The target was bacterial peptide deformylase.

Target sequence: MPLKERFKLRIYGDPILRRKTEEIKEFNDSLSSLVERMIKVMFEKDGIGLAAPQVGISKRIAVVLKDNEPKVLINPTVVEASTDMVEEKEGCLSFPEIYEVIKRPRWVKVKAFDLDGKEYLIEGEGLLARALLHEIDHLDGKLIIDYLSPARRAIIKSKMRKLWAK

Starting binder sequence: QLSEASRKEVEKVLKKAAKKLGYDFKDIKKELDKDMIEVLAAIIEEFEEYGPDEDKEILEEMKDLLEELEAQQ

The predicted pose of the binder on its target:
């Protein structure tokens, strides 16, 4: 299946958003090209983050904006998170017009690899922390609706089914 | 268009459905203020998928009420 043909934004209901992502073992030009396309989609959709499953690719890759610069997160893992929590409205490109209050750590430290295969640490507070955790959730098949009551989840699922039917 | 009596009927059946699904009706009630028909339809879908087979009366009551409400639009 051609990767180019499947590089469109995926919305809730697509099974790929729940699929187990594959870790990156080779840091090659194909990986760099993929990340460049992900960054372009993130900017085109006015997002502050994007995970590879959202564009139909089940690999452990995400991008986030830090100080208006895209940062690539290859095989990211949370290494530290504050016990102090913040409740803020959070949206997702895969849930059009849905915004929910999600409780997340105020601060997080994430370990990731860059395109050269070098390990690095990225620390986030506030919106950046939220974005980092949001994108890592995607890589684990976890979505913002998983934080909601079963009743609220049912309503959102119904809304998304109607979008699929259109 | 939609009356206070219709709202009370929807709440009554949705309380029964929520109990059988294990949902907190308080969360459903918040959504009713936004779009009563949309919420009723969503809970019908949940009950069709996860509701107890022995409680088909609740499902049919919800469906009848949805049909009635849609006819009032």
């Amino acid at each position: 299946m051609p990767l180019k043909e499947r590089f469109k934004l995926r919305i809730y209901g697509d099974p790929i958003l729940r699929r187990k992502t594959e870790e990156i073992k080779e840091f090659n030009d194909s990986l760099s090209s993929l990340v460049e396309r992900m960054i372009k989609v993130m900017f085109e959709k006015d997002g502050i983050g994007l995970a590879a499953p959202q564009v139909g690719i089940s690999k452990r890759i995400a991008v986030v904006l830090k100080d208006n610069e895209p940062k690539v997160l290859i095989n990211p893992t949370v290494v530290e998170a504050s016990t102090d929590m913040v409740e803020e409205k959070e949206g997702c490109l895969s849930f059009p017009e849905i915004y929910e209050v999600i409780k997340r750590p105020r601060w997080v430290k994430v370990k990731a690899f860059d395109l050269d295969g070098k390990e690095y640490l990225i620390e986030g507070e506030g919106l950046l922390a939220r974005a980092l955790l949001h994108e890592i959730d995607h890589l684990d098949g976890k979505l913002i609706i998983d934080y909601l009551s079963p009743a609220r989840r049912a309503i959102i699922k119904s809304k998304m089914r109607k979008l699929w039917a259109k | 268009q939609l009356s206070e009596a219709s709202r009370k009927e929807v709440e009554k059946v949705l309380k029964k459905a929520a109990k059988k699904l294990g949902y907190d009706f308080k969360d459903i009630k918040k959504e009713l203020d936004k779009d009563m028909i949309e919420v009723l339809a969503a809970i019908i879908e949940e009950f069709e998928e996860y509701g107890p087979d022995e409680d088909k009366e609740i499902l049919e009551e919800m469906k009848d009420l949805l049909e009635e409400l849609e006819a009032q639009q």

Nothing was tested at the bench, and all structures and effects on binding described here are computational predictions.

## Design 1: E45L

The E45L mutation was predicted to compromise affinity for the target. In the starting binder, E45 on helix 3 formed a salt bridge with target R161. Leucine cannot pair with arginine in this way, and the mutant could not be placed reliably on the target, suggesting that the acid helped anchor the helix. The starting binder remained the incumbent.

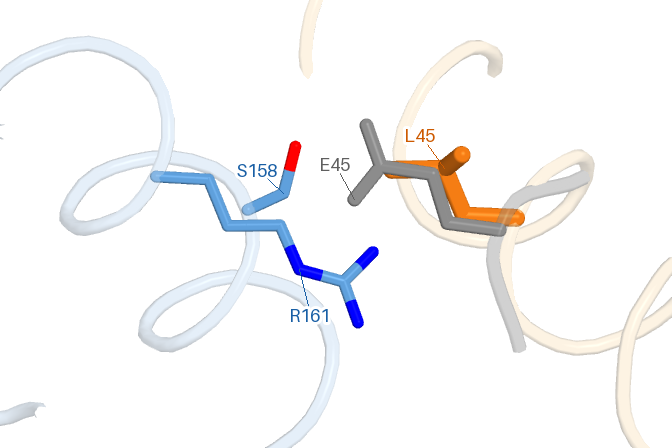
E45L near target S158 and R161, with the old side chain in gray, the new one in orange and target residues in blue. Throughout, dashed lines are the polar contacts of just the one model drawn; the description keeps to bonds found in a majority of the models.

## Design 2: E31L and E38K

For E31L with E38K, the prediction was weaker binding. Binder E31, on helix 2, had packed against target R152 and I155 and formed a salt bridge with R152, while E38, on helix 3, lay against target K159. The mutations removed that bridge and put a positive charge beside a lysine. Either could explain why no dependable pose emerged, and neither was kept.

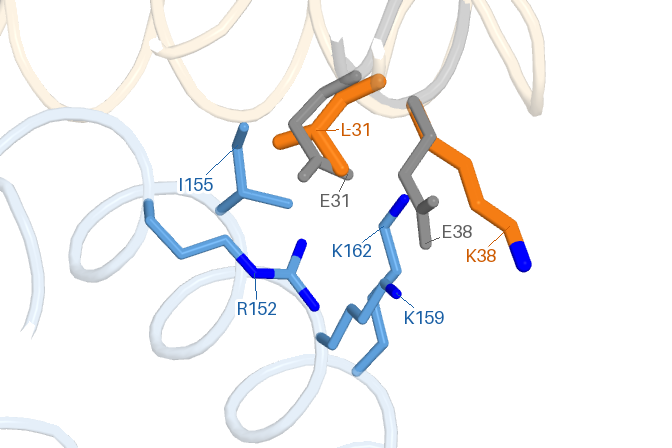
E31L and E38K overlaid on the earlier pose, with target R152, I155, K159 and K162.

## Design 3: E31I and E46A

Modelled binding dropped with E31I and E46A. Binder E46, on helix 3, had rested on target A154 and paired with K157. This design therefore removed the acids facing both R152 and K157 of the target, and its placement was uncertain. Nonpolar side chains apparently made poor substitutes on this basic surface, although the separate costs were unknown. The incumbent was unchanged.

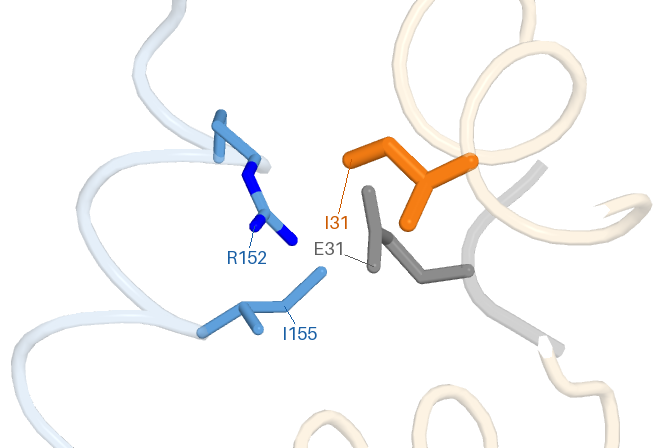
E31I beside target R152 and I155.

## Design 4: Y23F

The Y23F mutation was expected to reduce affinity. Binder Y23, in a loop, had packed against target P150 and A151. Phenylalanine retains the ring and lacks only the hydroxyl, yet the complex was no longer predicted with confidence. The packing contacts did not explain this sensitivity, and tyrosine was retained.

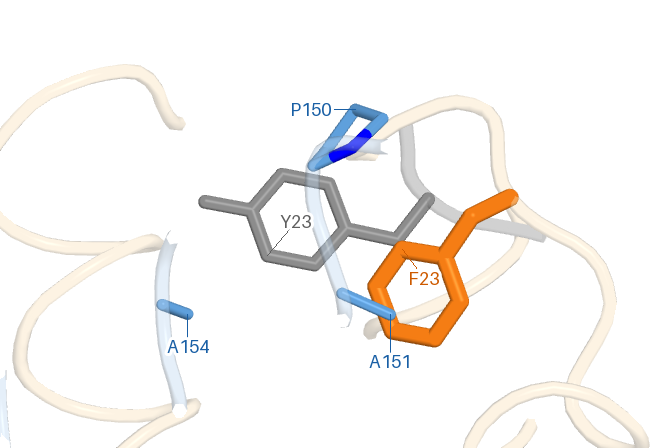
Y23F with target P150, A151 and A154.

## Design 5: A42E

In brief, A42E was predicted to bind much more weakly. Binder A42, on helix 3, had sat against target I155. Glutamate brought bulk and charge to a nonpolar contact previously made by a methyl group, and no clear binding mode remained. The position probably had little spare room, even for an acid on a basic target. The mutation was discarded.

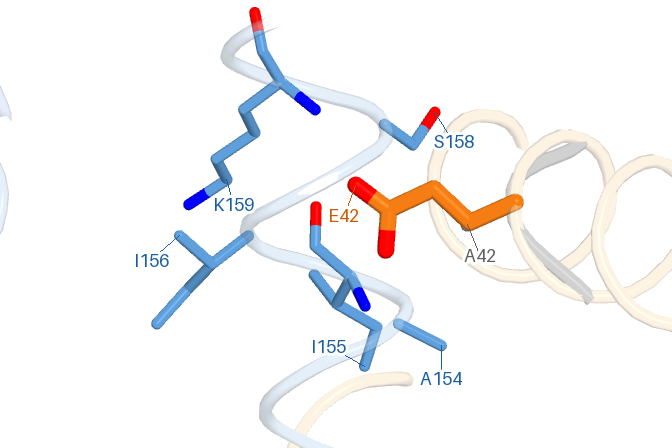
A42E overlaid on the earlier pose, among target A154, I155, I156, S158 and K159.

## Design 6: V39T

With V39T, computed binding rose sharply. Threonine, which resembles valine in shape but carries a hydroxyl, preserved the packing of this helix 3 position against target I155. The differences lay elsewhere. Binder E38 moved from target K159 to I155, and E45 gained packing against target S158 and R161, while binder Y23 and I28 eased away from target A151.

A small shift in the seating of helix 3 may have produced the gain, though the contacts revealed no direct role for the hydroxyl. This design became the incumbent.

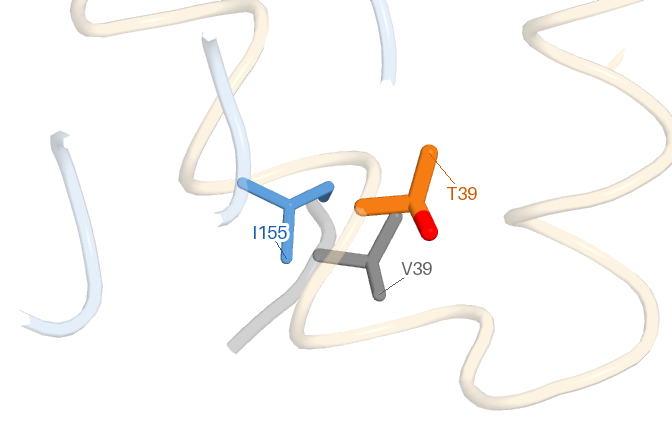
V39T against target I155.

## Design 7: E31N and E46Q

The E31N and E46Q mutations were predicted to compromise affinity severely. In the incumbent, E31 packed against target A151, R152 and I155 and paired with R152, while E46 paired with target K157. Amides can form hydrogen bonds but carry no charge, and asparagine is also shorter than glutamate. The pose became unreliable, suggesting that polarity alone was insufficient at one or both sites. Both glutamates were retained.

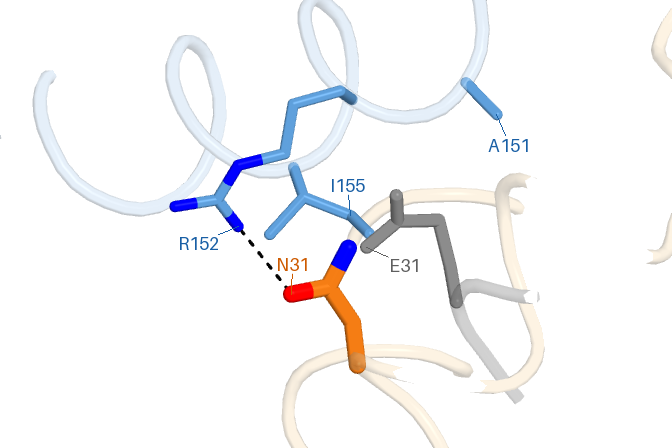
E31N near target A151, R152 and I155.

## Design 8: E31Y and K34L

For E31Y with K34L, the model indicated much weaker binding. Binder K34, on helix 2, had placed a positive charge close to target R152. Leucine removed that potential repulsion, but tyrosine at position 31 removed the acid that paired with the same arginine. No convincing complex was obtained, so any benefit from K34L could not be discerned. The V39T design remained the incumbent.

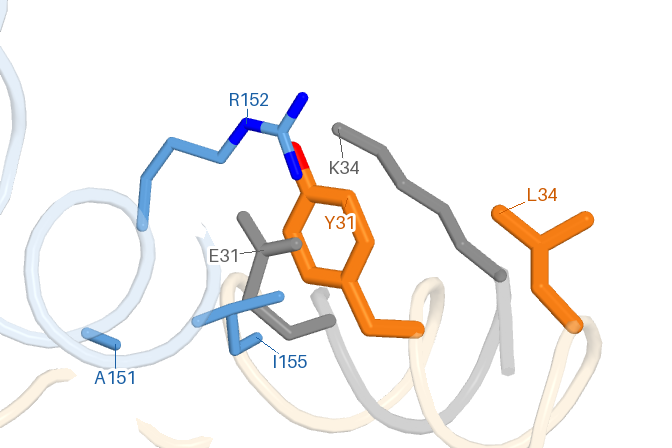
E31Y and K34L with target A151, R152 and I155.

## Design 9: Y23W and T39R

Predicted binding fell steeply given Y23W and T39R. Binder Y23 had packed against target P150, and T39 against I155. Tryptophan enlarged the loop's ring, while arginine put a long, positive side chain at a compact contact on an already basic helix. Crowding or repulsion could have caused the loss of a defined pose. Neither mutation was carried forward.

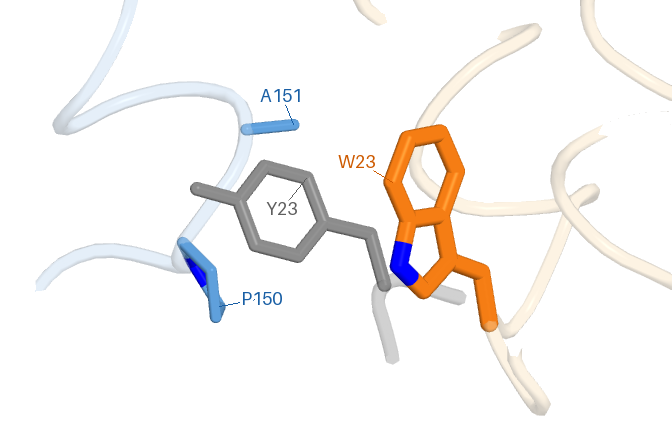
Y23W overlaid on the earlier pose, beside target P150 and A151.

## Design 10: E31D and Y50F

The E31D and Y50F mutations greatly lowered expected affinity, and the binder's position became uncertain. Aspartate kept the charge at position 31 but shortened the side chain, plausibly limiting its reach to target R152 and its packing on A151 and I155. Binder Y50, on helix 3, had only grazed target K157. That made E31D the likelier cause, although it was not tested alone. The incumbent stood.

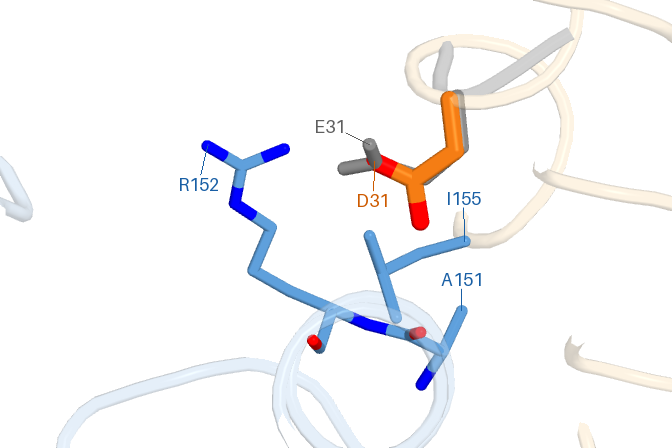
E31D overlaid on the earlier pose, with target A151, R152 and I155.

## Design 11: D27E

The prediction for D27E was weaker binding. Binder D27, on helix 2, packed against S149 in a target loop, and glutamate maintained that contact in a pose that remained well defined. The longer side chain gained no new partner, but the contacts offered no clear reason for the decline. Aspartate was kept.

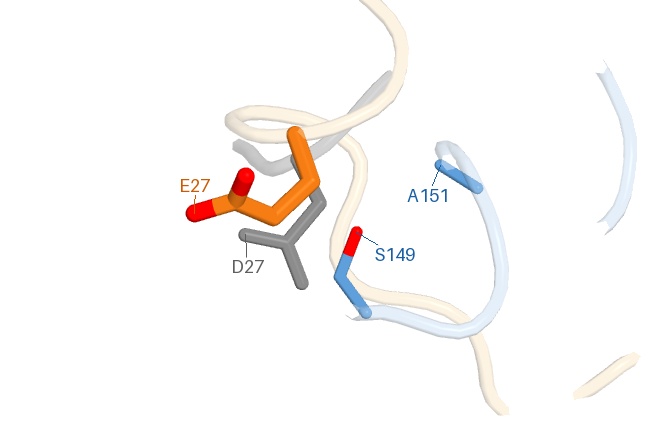
D27E near target S149 and A151.

## Design 12: A42M and Y50E

Binding was computed to drop markedly with A42M and Y50E. Methionine replaced the small alanine against target I155, and glutamate replaced the tyrosine at the fringe of target K157. The model could not settle on a complex. Together with A42E, this suggested that position 42 disfavored larger side chains whether charged or nonpolar, although Y50E may have contributed. Both mutations were dropped.

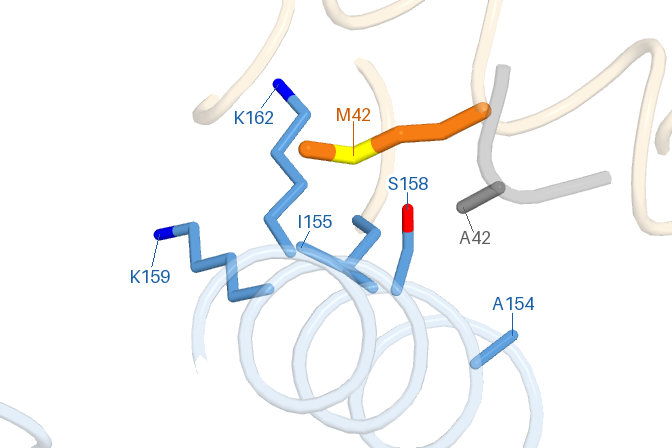
A42M among target A154, I155, S158, K159 and K162.

## Design 13: E31D and E45S

The E31D and E45S mutations were predicted to cost a great deal of affinity. In the incumbent, E45 packed against target S158 and R161, hydrogen-bonded to the serine and formed a salt bridge with the arginine. Serine at position 45 lacked both reach and charge, while E31D again shortened the partner of target R152. Disturbing both anchors may explain the unresolved pose. The incumbent was retained.

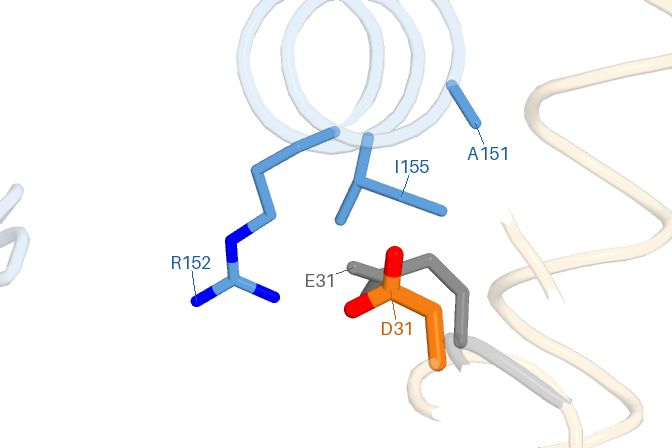
E31D overlaid on the earlier pose, facing target A151, R152 and I155.

## Design 14: E45D and Y50N

For E45D with Y50N, the prediction was stronger binding. D45 kept the packing and salt bridge with target R161 but lost the hydrogen bond and packing with S158. N50, like the tyrosine, made only marginal contact with target K157. Elsewhere, binder E49 gained a salt bridge with K157, Y23 regained target A151, and E38 lost its packing on target I155.

The new charge pair may have outweighed these losses, but neither mutation could be credited individually. Both entered the new incumbent.

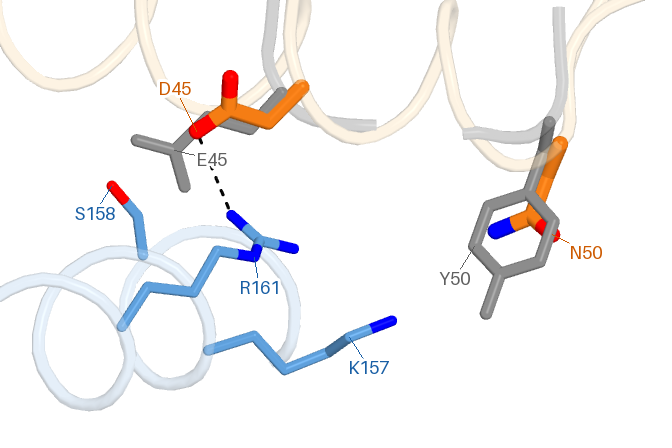
E45D and Y50N with target K157, S158 and R161.

## Design 15: E31K and D45L

Given E31K and D45L, modelled binding declined sharply. Lysine reversed the charge facing target R152, and leucine removed the acid paired with target R161. No trustworthy pose was found. The result agreed with the earlier E45L design and with the inference that these arginines favored acidic partners. Neither mutation was adopted.

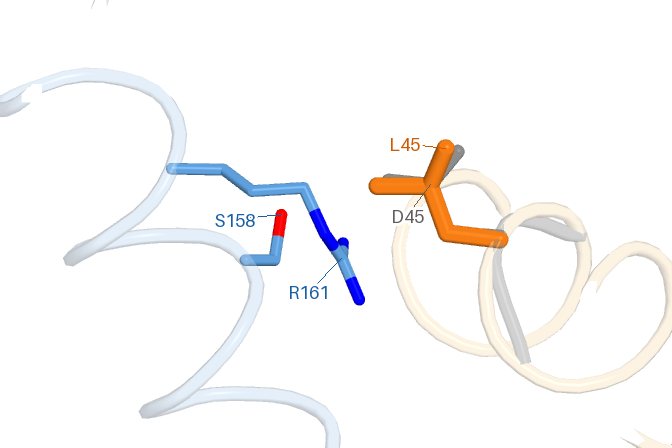
D45L overlaid on the earlier pose, near target S158 and R161.

## Design 16: D27Y and E46M

The D27Y and E46M mutations were expected to weaken affinity substantially. Binder E46 now formed salt bridges with both K157 and R161 of the target, besides packing on A154. Methionine might supply the packing but not the charge, and tyrosine added considerable bulk where D27 had met target S149. The pose was indeterminate, with either change a plausible cause. The incumbent was unchanged.

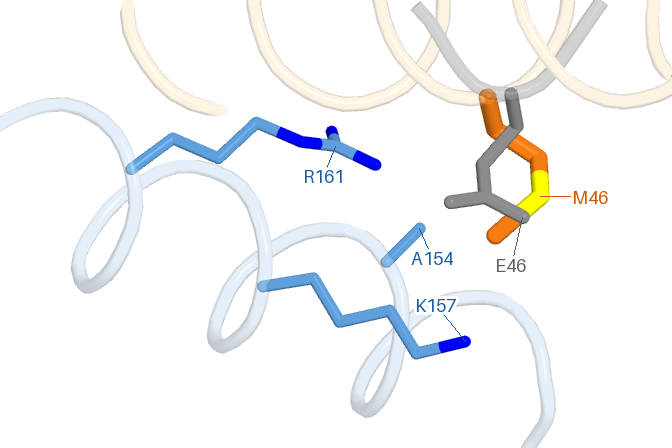
E46M with target A154, K157 and R161.

## Design 17: I28V and D45E

In short, I28V with D45E was predicted to bind better. The restored E45 recovered its hydrogen bond and packing with target S158 and kept the salt bridge with R161, though it no longer packed against that arginine. Binder E38 returned to target I155. On helix 2, V28 only brushed target A151, as isoleucine had.

Glutamate's longer reach offered a plausible explanation, but an indirect benefit of the smaller valine could not be excluded. This design became the incumbent, retaining T39 and N50.

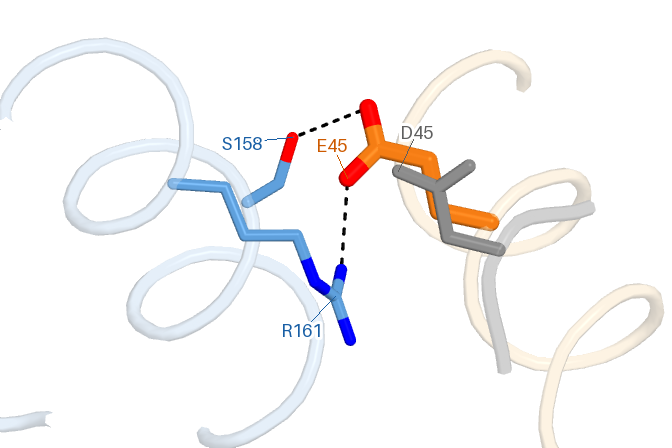
D45E beside target S158 and R161.

## Design 18: Y23M and D24S

Computed binding fell greatly with Y23M and D24S. Binder Y23 had covered target P150 and A151, whereas its loop neighbor D24 had no persistent contact with the target. The mutant could not be positioned with confidence. Losing the tyrosine was a plausible cause, given Y23F, although D24S might have altered the loop itself. The incumbent was retained.

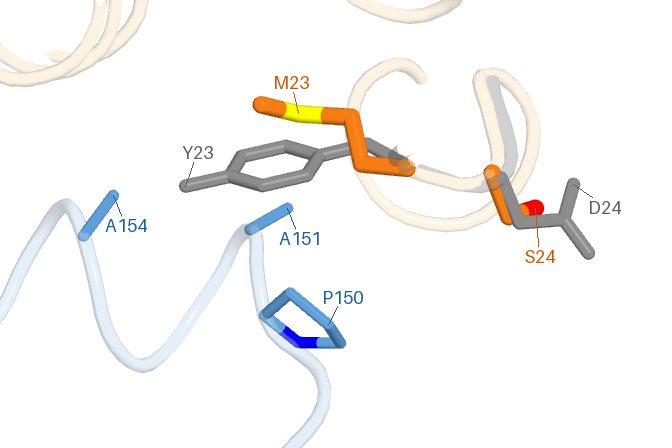
Y23M and D24S overlaid on the earlier pose, with target P150, A151 and A154.

## Resulting binder and interface preferences

Design 17 was the best overall, with a confidently modelled interface and much stronger predicted binding than the starting binder. It differed from the start by I28V, V39T and Y50N.

Final binder sequence: QLSEASRKEVEKVLKKAAKKLGYDFKDVKKELDKDMIETLAAIIEEFEENGPDEDKEILEEMKDLLEELEAQQ

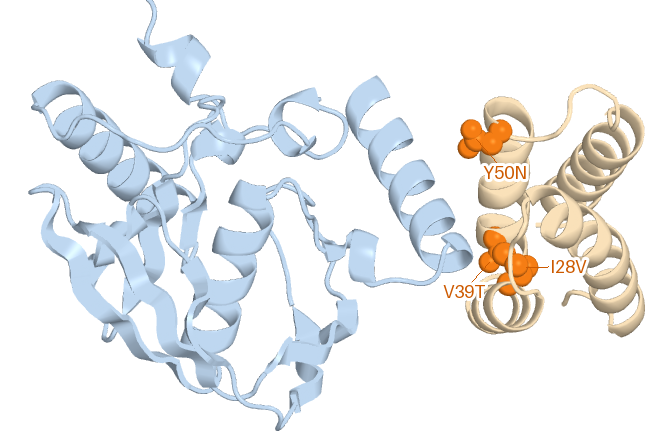
The final complex, with the target in pale blue, the binder in pale orange and side chains that differ from the start as orange spheres.

The predictions favored a binder that placed acids along the basic target helix spanning P150 to R161. Glutamate was preferred at binder position 31, opposite R152, and at position 46, opposite K157 and R161, although substitutions at these sites always accompanied other mutations. Position 45 favored an acid for R161. Aspartate was accommodated there, but glutamate also reached S158. Binder E49 supplied further charge pairing with R161.

Around target I155, the predictions favored compact side chains, namely threonine at binder position 39 and alanine at 42, with E31 and E38 adding packing. V39T was the only mutation shown to improve predicted binding by itself. Near target S149, P150 and A151, the preferred binder residues were Y23 and D27, where even conservative replacements were unfavorable. Binder positions 28 and 50 were peripheral and accepted the smaller valine and asparagine.

The changes disfavored by the predictions were neutralizing or reversing the anchoring acids, shortening E31, replacing Y23 and introducing large side chains against target I155.